Side-chain swaps in a nanobody against Q9FT69

The binder covers a patch of the target, UniProt Q9FT69, made of a helix face, a short strand and the neighbouring loops, with a second helix at its edge. The binder is a nanobody of 121 residues.

Target sequence: LSTWVAHKDCLVLAATGSGKSLCFQIPALLTGKVVVVISPLISLMHDQCLKLSRHKVSACFLGSGQLDNCIEEKAMQGMYQIIYVCPETVVRLIKPLQKLAKTHGIALFAIDEAHCVSKWGHDFRPHYRKLSVLRENFCASNLEFLEYDVPIMALTATATVNVQEDILESLHLSKET

Starting binder: QLQLVETGGGLVKPGGSLRLSCVVSGFTFSHYAMAWVRQAPGKELEWVSGISPSGGRIYYKDSVKGRFTISTDNAKNTLYLQMSSLKPEDTAVYYCAKYSRDWTRTMFDYWGQGTQVTVSS

In silico complex, binder last:
């Protein structure tokens, strides 16, 4: 949590059920800015939104599996504090998300299940390798209204050293130890 | 007033089939997206499947895809979940739920009472 306050990227290694999702949920609540969470599966995004809904936190997901066409427009208008999005959809939404960052602020991008970038792991997903575009499109050098780069938080419950190194390299994250 | 009532649960052996029904009253069924959500003993709620108001968009949790079929009958105001090739891990209370309009307050605004499905040798 202290890492996003210092505007730095981080890799979070935490067991399932240990409160890993709080690492990106708390910044949304404390700053009032939007947190965008990349997640690999429709069912995971549904379950997270359901959990947040039961705790009275406004959240949605975007992309494949969304049954309501109006949710994306409302999300880009800043109506939700936490936006879950699948990897292929976030790439399509870069420009709208830059606008959202300008109008409401984006506190961070959270890449959940970050081990999916690695061919060394059991759950490789090729679209995860494209997520390095987040760094490129949300840095202060490219967006005049940003004082600092939007931090990228990668999260996984299961990562060997090889997978951790692959995560850092593939997502263009700084190695903070 | 507004009610969702599930039926069709029961005990079934692995590999068996069940069809869950959810009869809806108190609103125009065809105007809202609906879902099946389940909860195994001691576990969190788990989304299983969702269907758009028109029935034109249907999504499933990966572990049930190919085994479960969600459908509607607008004339009877009824949502169905046809379950086949049932496995012990499908054991849960199954709820039908109505998606809220915009999710800003809650994702599902109405729930049924649930129906128990038990898959056991």
């Amino acid at each position: 949590l202290s890492t996003w306050v210092a505007h730095k990227d981080c890799l979070v290694l935490a067991a399932t059920g240990s409160g890993k999702s709080l690492c990106f949920q708390i910044p949304a609540l404390l700053t009032g800015k939007v947190v965008v969470v990349i997640s690999p599966l429709i069912s995971l995004m549904h379950d997270q939104c359901l959990k947040l809904s039961r705790h009275k936190v406004s959240a949605c997901f975007l992309g494949s599996g969304q049954l309501d066409n109006c949710i994306e427009e409302k999300a880009m208008q800043g109506m939700y504090q936490i936006i879950y999005v699948c990897p292929e959809t976030v790439v399509r939404l870069i420009k709208p998300l830059q606008k959202l960052a300008k109008t409401h602020g984006i506190a961070l991008f959270a890449i959940d299940e970050a081990h999916c970038v690695s061919k060394w792991g059991h759950d490789f997903r090729p679209h995860y390798r494209k997520l390095s575009v987040l760094r490129e499109n949300f840095c202060a050098s490219n967006l005049e209204f940003l004082e600092y780069d939007v931090p990228i938080m990668a999260l996984t419950a299961t990562a060997t050293v090889n997978v951790q190194e692959d995560i850092l390299e593939s997502l263009h994250l700084s190695k903070e130890t | 007033q507004l009610q969702l009532v599930e039926t069709g649960g029961g005990l079934v052996k692995p590999g068996g089939s069940l069809r869950l029904s959810c009869v809806v009253s108190g609103f125009t069924f065809s105007h809202y997206a609906m879902a099946w959500v389940r909860q195994a003993p001691g576990k969190e709620l788990e989304w299983v499947s969702g269907i758009s108001p028109s029935g034109g968009r249907i999504y499933y949790k990966d572990s049930v895809k190919g085994r479960f079929t969600i459908s509607t009958d607008n004339a009877k105001n009824t949502l169905y979940l046809q379950m086949s090739s049932l496995k012990p891990e499908d054991t849960a209370v199954y709820y039908c739920a109505k998606y809220s309009r915009d999710w800003t307050r809650t994702m599902f605004d109405y729930w049924g009472q649930g129906t128990q499905v038990t898959v056991s040798s």

All structures and outcomes here are model predictions, and none has been tested in an experiment. Numbering runs sequentially along each chain, without an antibody scheme. Each step makes swaps in the template, the best design so far, and is compared with it.

1. Hypothetically, would S52Y, R57I and Y59S make this binder worse or better at binding the target? Result: Far worse, by prediction, so the template stays. In CDR2, Arg57 hydrogen-bonds to the target's Asn69 and to the backbone of its Gln66 and Leu67, Tyr59 rests against target Gly65 and Leu67, and Ser52 grazes that leucine. The variant has no reliable pose. Isoleucine cannot make those hydrogen bonds and serine lacks a ring, which may loosen the hold on this loop.

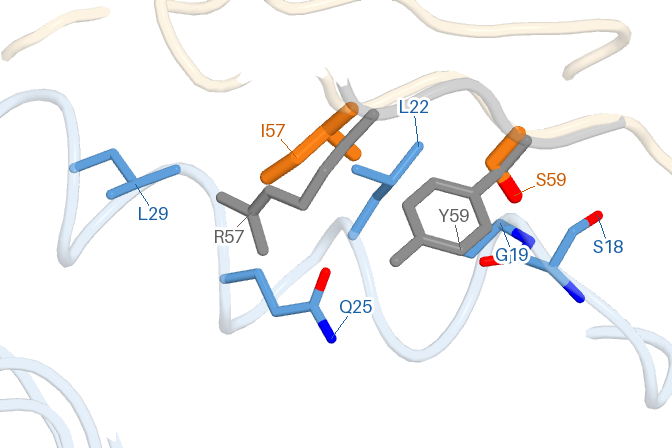
Y59S and R57I with the old binder overlaid on the new pose, showing old side chains in gray, new ones in orange, and target Ser18, Gly19, Leu22, Gln25 and Leu29 in blue. Here and below, any dashes link polar atoms that lie close in one sampled model; the discussion ignores those that don't recur across predictions.

2. Are the CDR3 swaps K98R, R101K and T106S tolerated without loss of affinity? Result: Yes, with predicted affinity about unchanged, and the template is kept. Binder position 98 makes no lasting contact either way. Lys101 gains a backbone hydrogen bond to target Lys74, while position 106 loses its bond to target Ser53 and Arg57 its bond to target Asn69. These changes may offset one another.

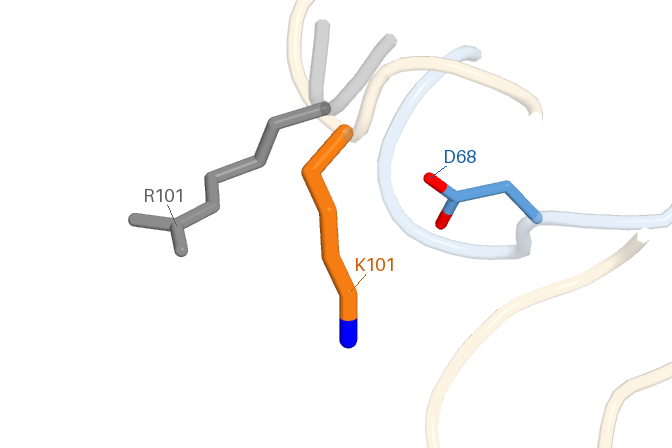
R101K beside target Asp68.

3. Which bin fits W103E with M107V: stronger binder, weaker binder or no change? Result: A far weaker binder in the model, and both swaps are dropped. In CDR3, Trp103 lies against target Cys60, Phe61, Gln66 and Ile71, and Met107 against target His46, Cys49 and Leu50. The variant cannot be placed with confidence. A charge probably suits the first, largely nonpolar patch poorly, and valine may be too short for the second.

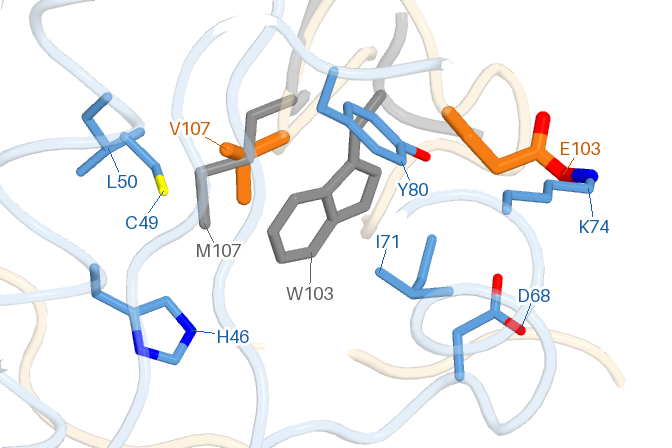
W103E and M107V with target His46, Cys49, Leu50, Asp68, Ile71, Lys74 and Tyr80.

4. With F29Y, K98R and R101K, does the binder become less sticky toward the target? Result: No, it is predicted to be stickier, and it becomes the template. Binder positions 29, in CDR1, and 98 have no steady target contact before or after, and position 101 still only brushes target Asp68 and Lys74. Trp103 loses its contact with target Gln66. The contacts do not explain the gain.

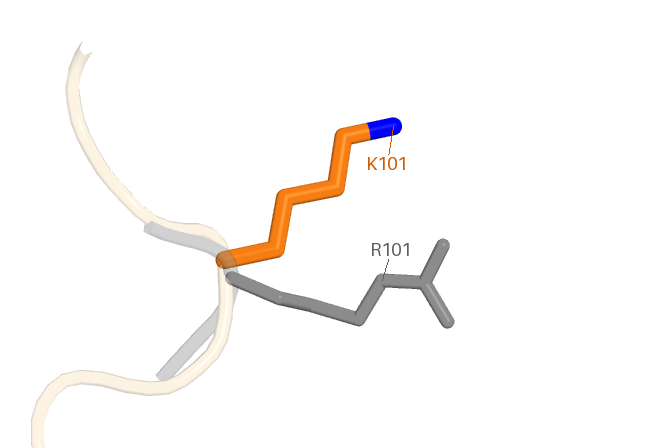
A close view of R101K.

5. Do Y29F and R105N make this a weaker binder? Result: Yes, it is computed to be weaker, so the template stands. Binder position 29 stays out of contact, CDR3 position 105 skims target Ser53 with either side chain, and Trp103 regains target Gln66. Nothing in these contacts accounts for the loss.

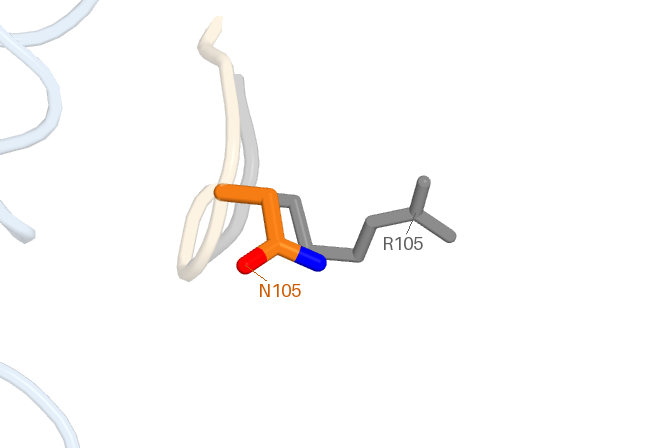
A close view of R105N.

6. Would R57S with M107K make binding worse or better? Result: Far worse, the model predicts, and neither is kept. No dependable pose emerges. Serine is probably too short to replace Arg57 on the target's Gln66 and Leu67, while lysine brings a charge to where Met107 meets target Cys49 and Leu50. Either swap could be responsible.

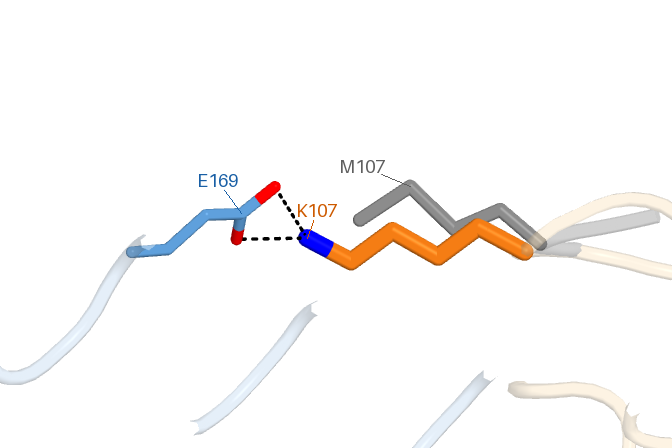
M107K and target Glu169, with the old binder overlaid on the new pose.

7. Are Y29F and A33N tolerated without loss of affinity? Result: Yes, predicted affinity even improves, making this the new template. In CDR1, Ala33 simply touches target Leu67, whereas Asn33 keeps that contact and adds a hydrogen bond to the leucine's backbone. Binder Glu44 loses a salt bridge with target Lys51. Since position 29 remains out of contact, the new amide is the likelier cause, though it is not tested alone.

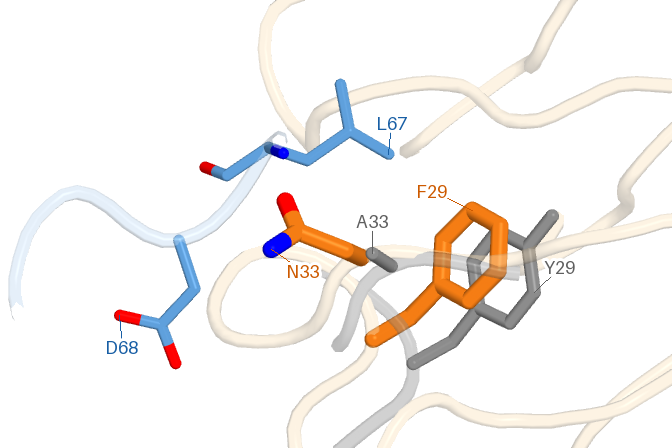
A33N and Y29F with target Leu67 and Asp68.

8. Where does N33A with F108Y belong: stronger binder, weaker binder or no change? Result: Weaker binder, as modelled, so the template is unchanged. Ala33 still touches target Leu67 but cannot hydrogen-bond to its backbone. In CDR3, Tyr108 leans on target Leu50 as phenylalanine does. The lost bond is a plausible cause, but the added hydroxyl could also contribute.

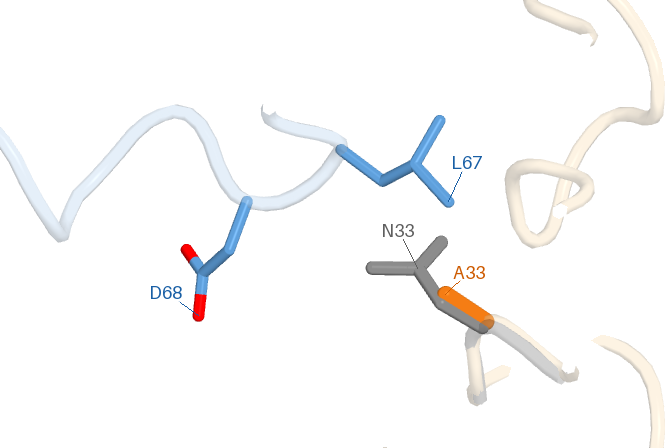
N33A with target Leu67 and Asp68.

9. With T106V, does the binder become less sticky? Result: No, it is expected to be about equally sticky, and the template keeps Thr106. Valine has much the same shape but no hydroxyl, so the hydrogen bond to target Ser53 gives way to a faint contact. This lone swap suggests that the bond adds little.

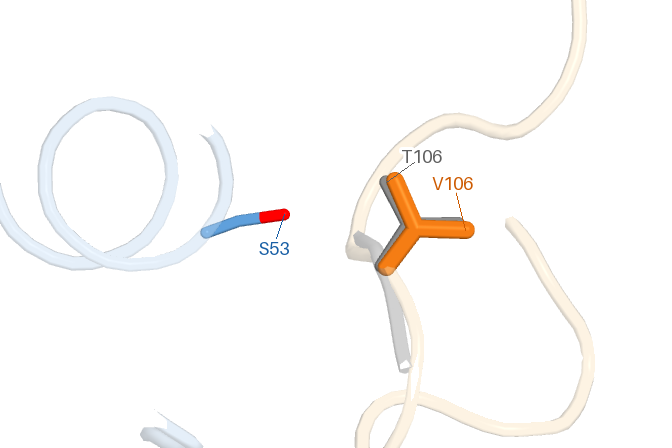
T106V beside target Ser53.

10. Do Y59S, T104L, R105H and F108L make this a weaker binder? Result: Yes, far weaker in the prediction, and all are discarded. Close contacts fade between position 59 and target Gly65 and Leu67, between 104 and target Met79 and Tyr80, and between 108 and target Leu50. Position 105 stays marginal. Binder Asn33 and Trp47 also lose hydrogen bonds, although Glu44 gains a salt bridge with target Arg54. Removing the aromatic rings may loosen the whole interface, but no swap is isolated.

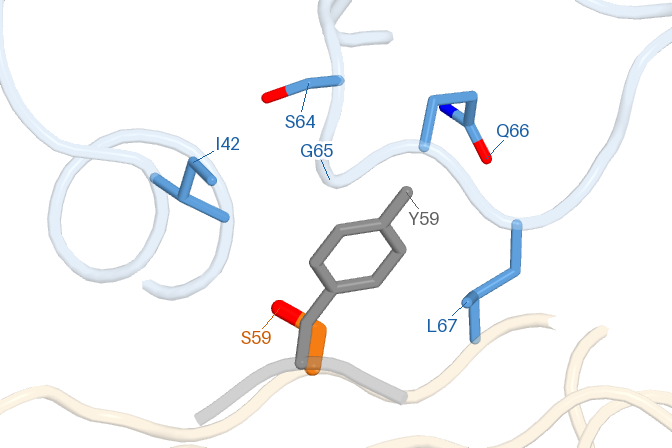
Y59S with target Ile42, Ser64, Gly65, Gln66 and Leu67.

11. Hypothetically, would H31S, G50S, S54K and K65Q make binding worse or better? Result: Better, by prediction, and all four enter the template. Only CDR2 position 50 reaches the target, where serine lightly touches target His46 as well as Leu67. Phe108 now also rests on that histidine. However, Asn33 and Trp47 lose their hydrogen bonds to target Leu67 and His46, respectively, and Lys61 eases off target Ser43. A snugger fit around the histidine may help, but the contacts give no clear explanation.

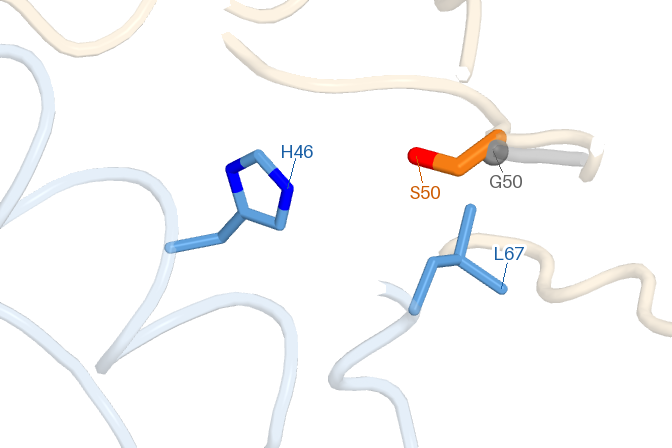
G50S with target His46 and Leu67.

12. Is S52N tolerated without loss of affinity? Result: Yes, computed affinity is about the same, and the swap is not carried forward. The longer Asn52 settles against target Leu67, which serine only grazes. Lys61 regains target Ser43, while Phe108 loses target His46, so the changes may cancel.

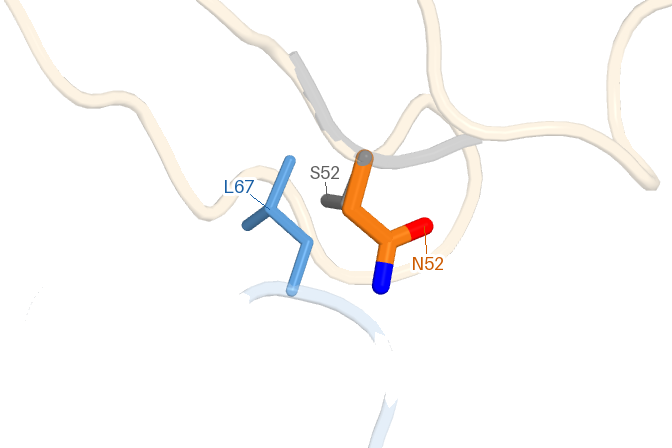
S52N beside target Leu67.

13. Which bin fits T104V with T106H: stronger binder, weaker binder or no change? Result: A slightly weaker binder in the model, so the template stays. Val104 preserves the contact with target Met79 and Tyr80, but His106 lacks the bond to target Ser53, and Trp103 slips off target Tyr80. Gains elsewhere, including a salt bridge from Glu44 to target Lys51, apparently do not compensate. Given step 9, histidine's bulk or the altered tryptophan contact is a likelier cause than the missing bond.

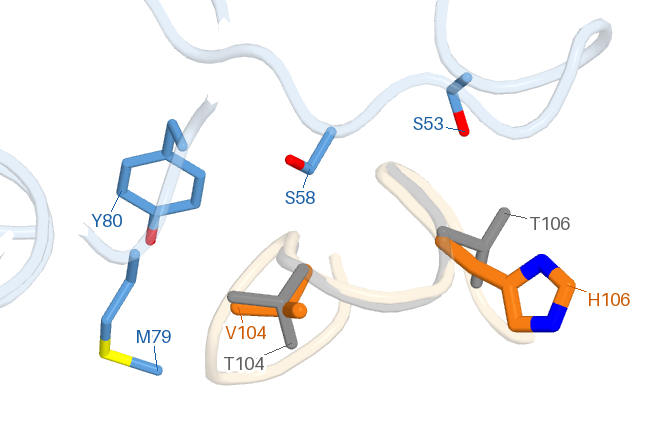
T104V and T106H with target Ser53, Ser58, Met79 and Tyr80.

14. With S31Y, K61R and R105K, does the binder become less sticky? Result: No, it is predicted to be about as sticky, and the template is retained. Framework Arg61 sits more closely on target Ser43 than lysine does and forms a salt bridge with target Asp47. Binder positions 31 and 105 make no lasting contact. The bridge may only repay the cost of drawing its charges out of water.

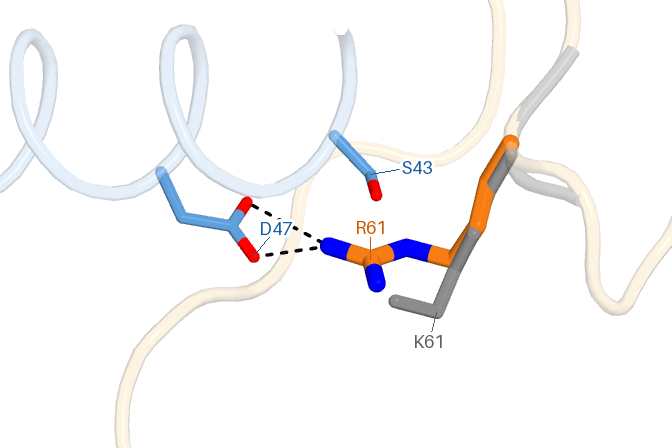
K61R with target Ser43 and Asp47.

The best design is the template from step 11, carrying H31S, A33N, G50S, S54K, K65Q, K98R and R101K. It is predicted to bind far better than the start, with moderate confidence in its interface.

Final binder: QLQLVETGGGLVKPGGSLRLSCVVSGFTFSSYNMAWVRQAPGKELEWVSSISPKGGRIYYKDSVQGRFTISTDNAKNTLYLQMSSLKPEDTAVYYCARYSKDWTRTMFDYWGQGTQVTVSS

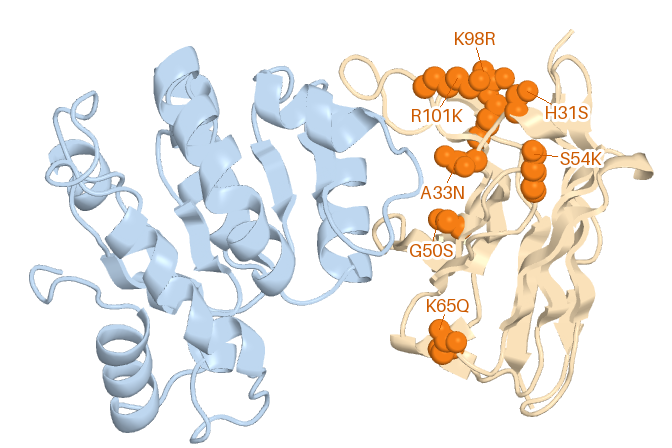
The final complex, with the target in pale blue, the binder in pale orange and side chains that differ from the start as orange spheres.

The predictions favor large nonpolar side chains on the target's helix around His46 and Leu50, supplied by binder Leu45, Trp47, Tyr99, Met107, Phe108 and Trp111. They also favor keeping Trp103 against target Phe61 and Ile71, with a compact residue at 104 beside target Met79 and Tyr80. The target's Leu67 loop appears to want the binder's long hydrogen-bond donor Arg57, aromatic Tyr59 and small polar Asn33, although the asparagine's hydrogen bond does not persist.

Extra contacts at binder positions 52 and 61 bring no clear predicted gain, and the hydroxyl at 106 seems optional. The predictions argue against placing charges at 103 or 107 and against shrinking 57, 59, 107 or 108, with the caution that each of those swaps is tried only alongside others.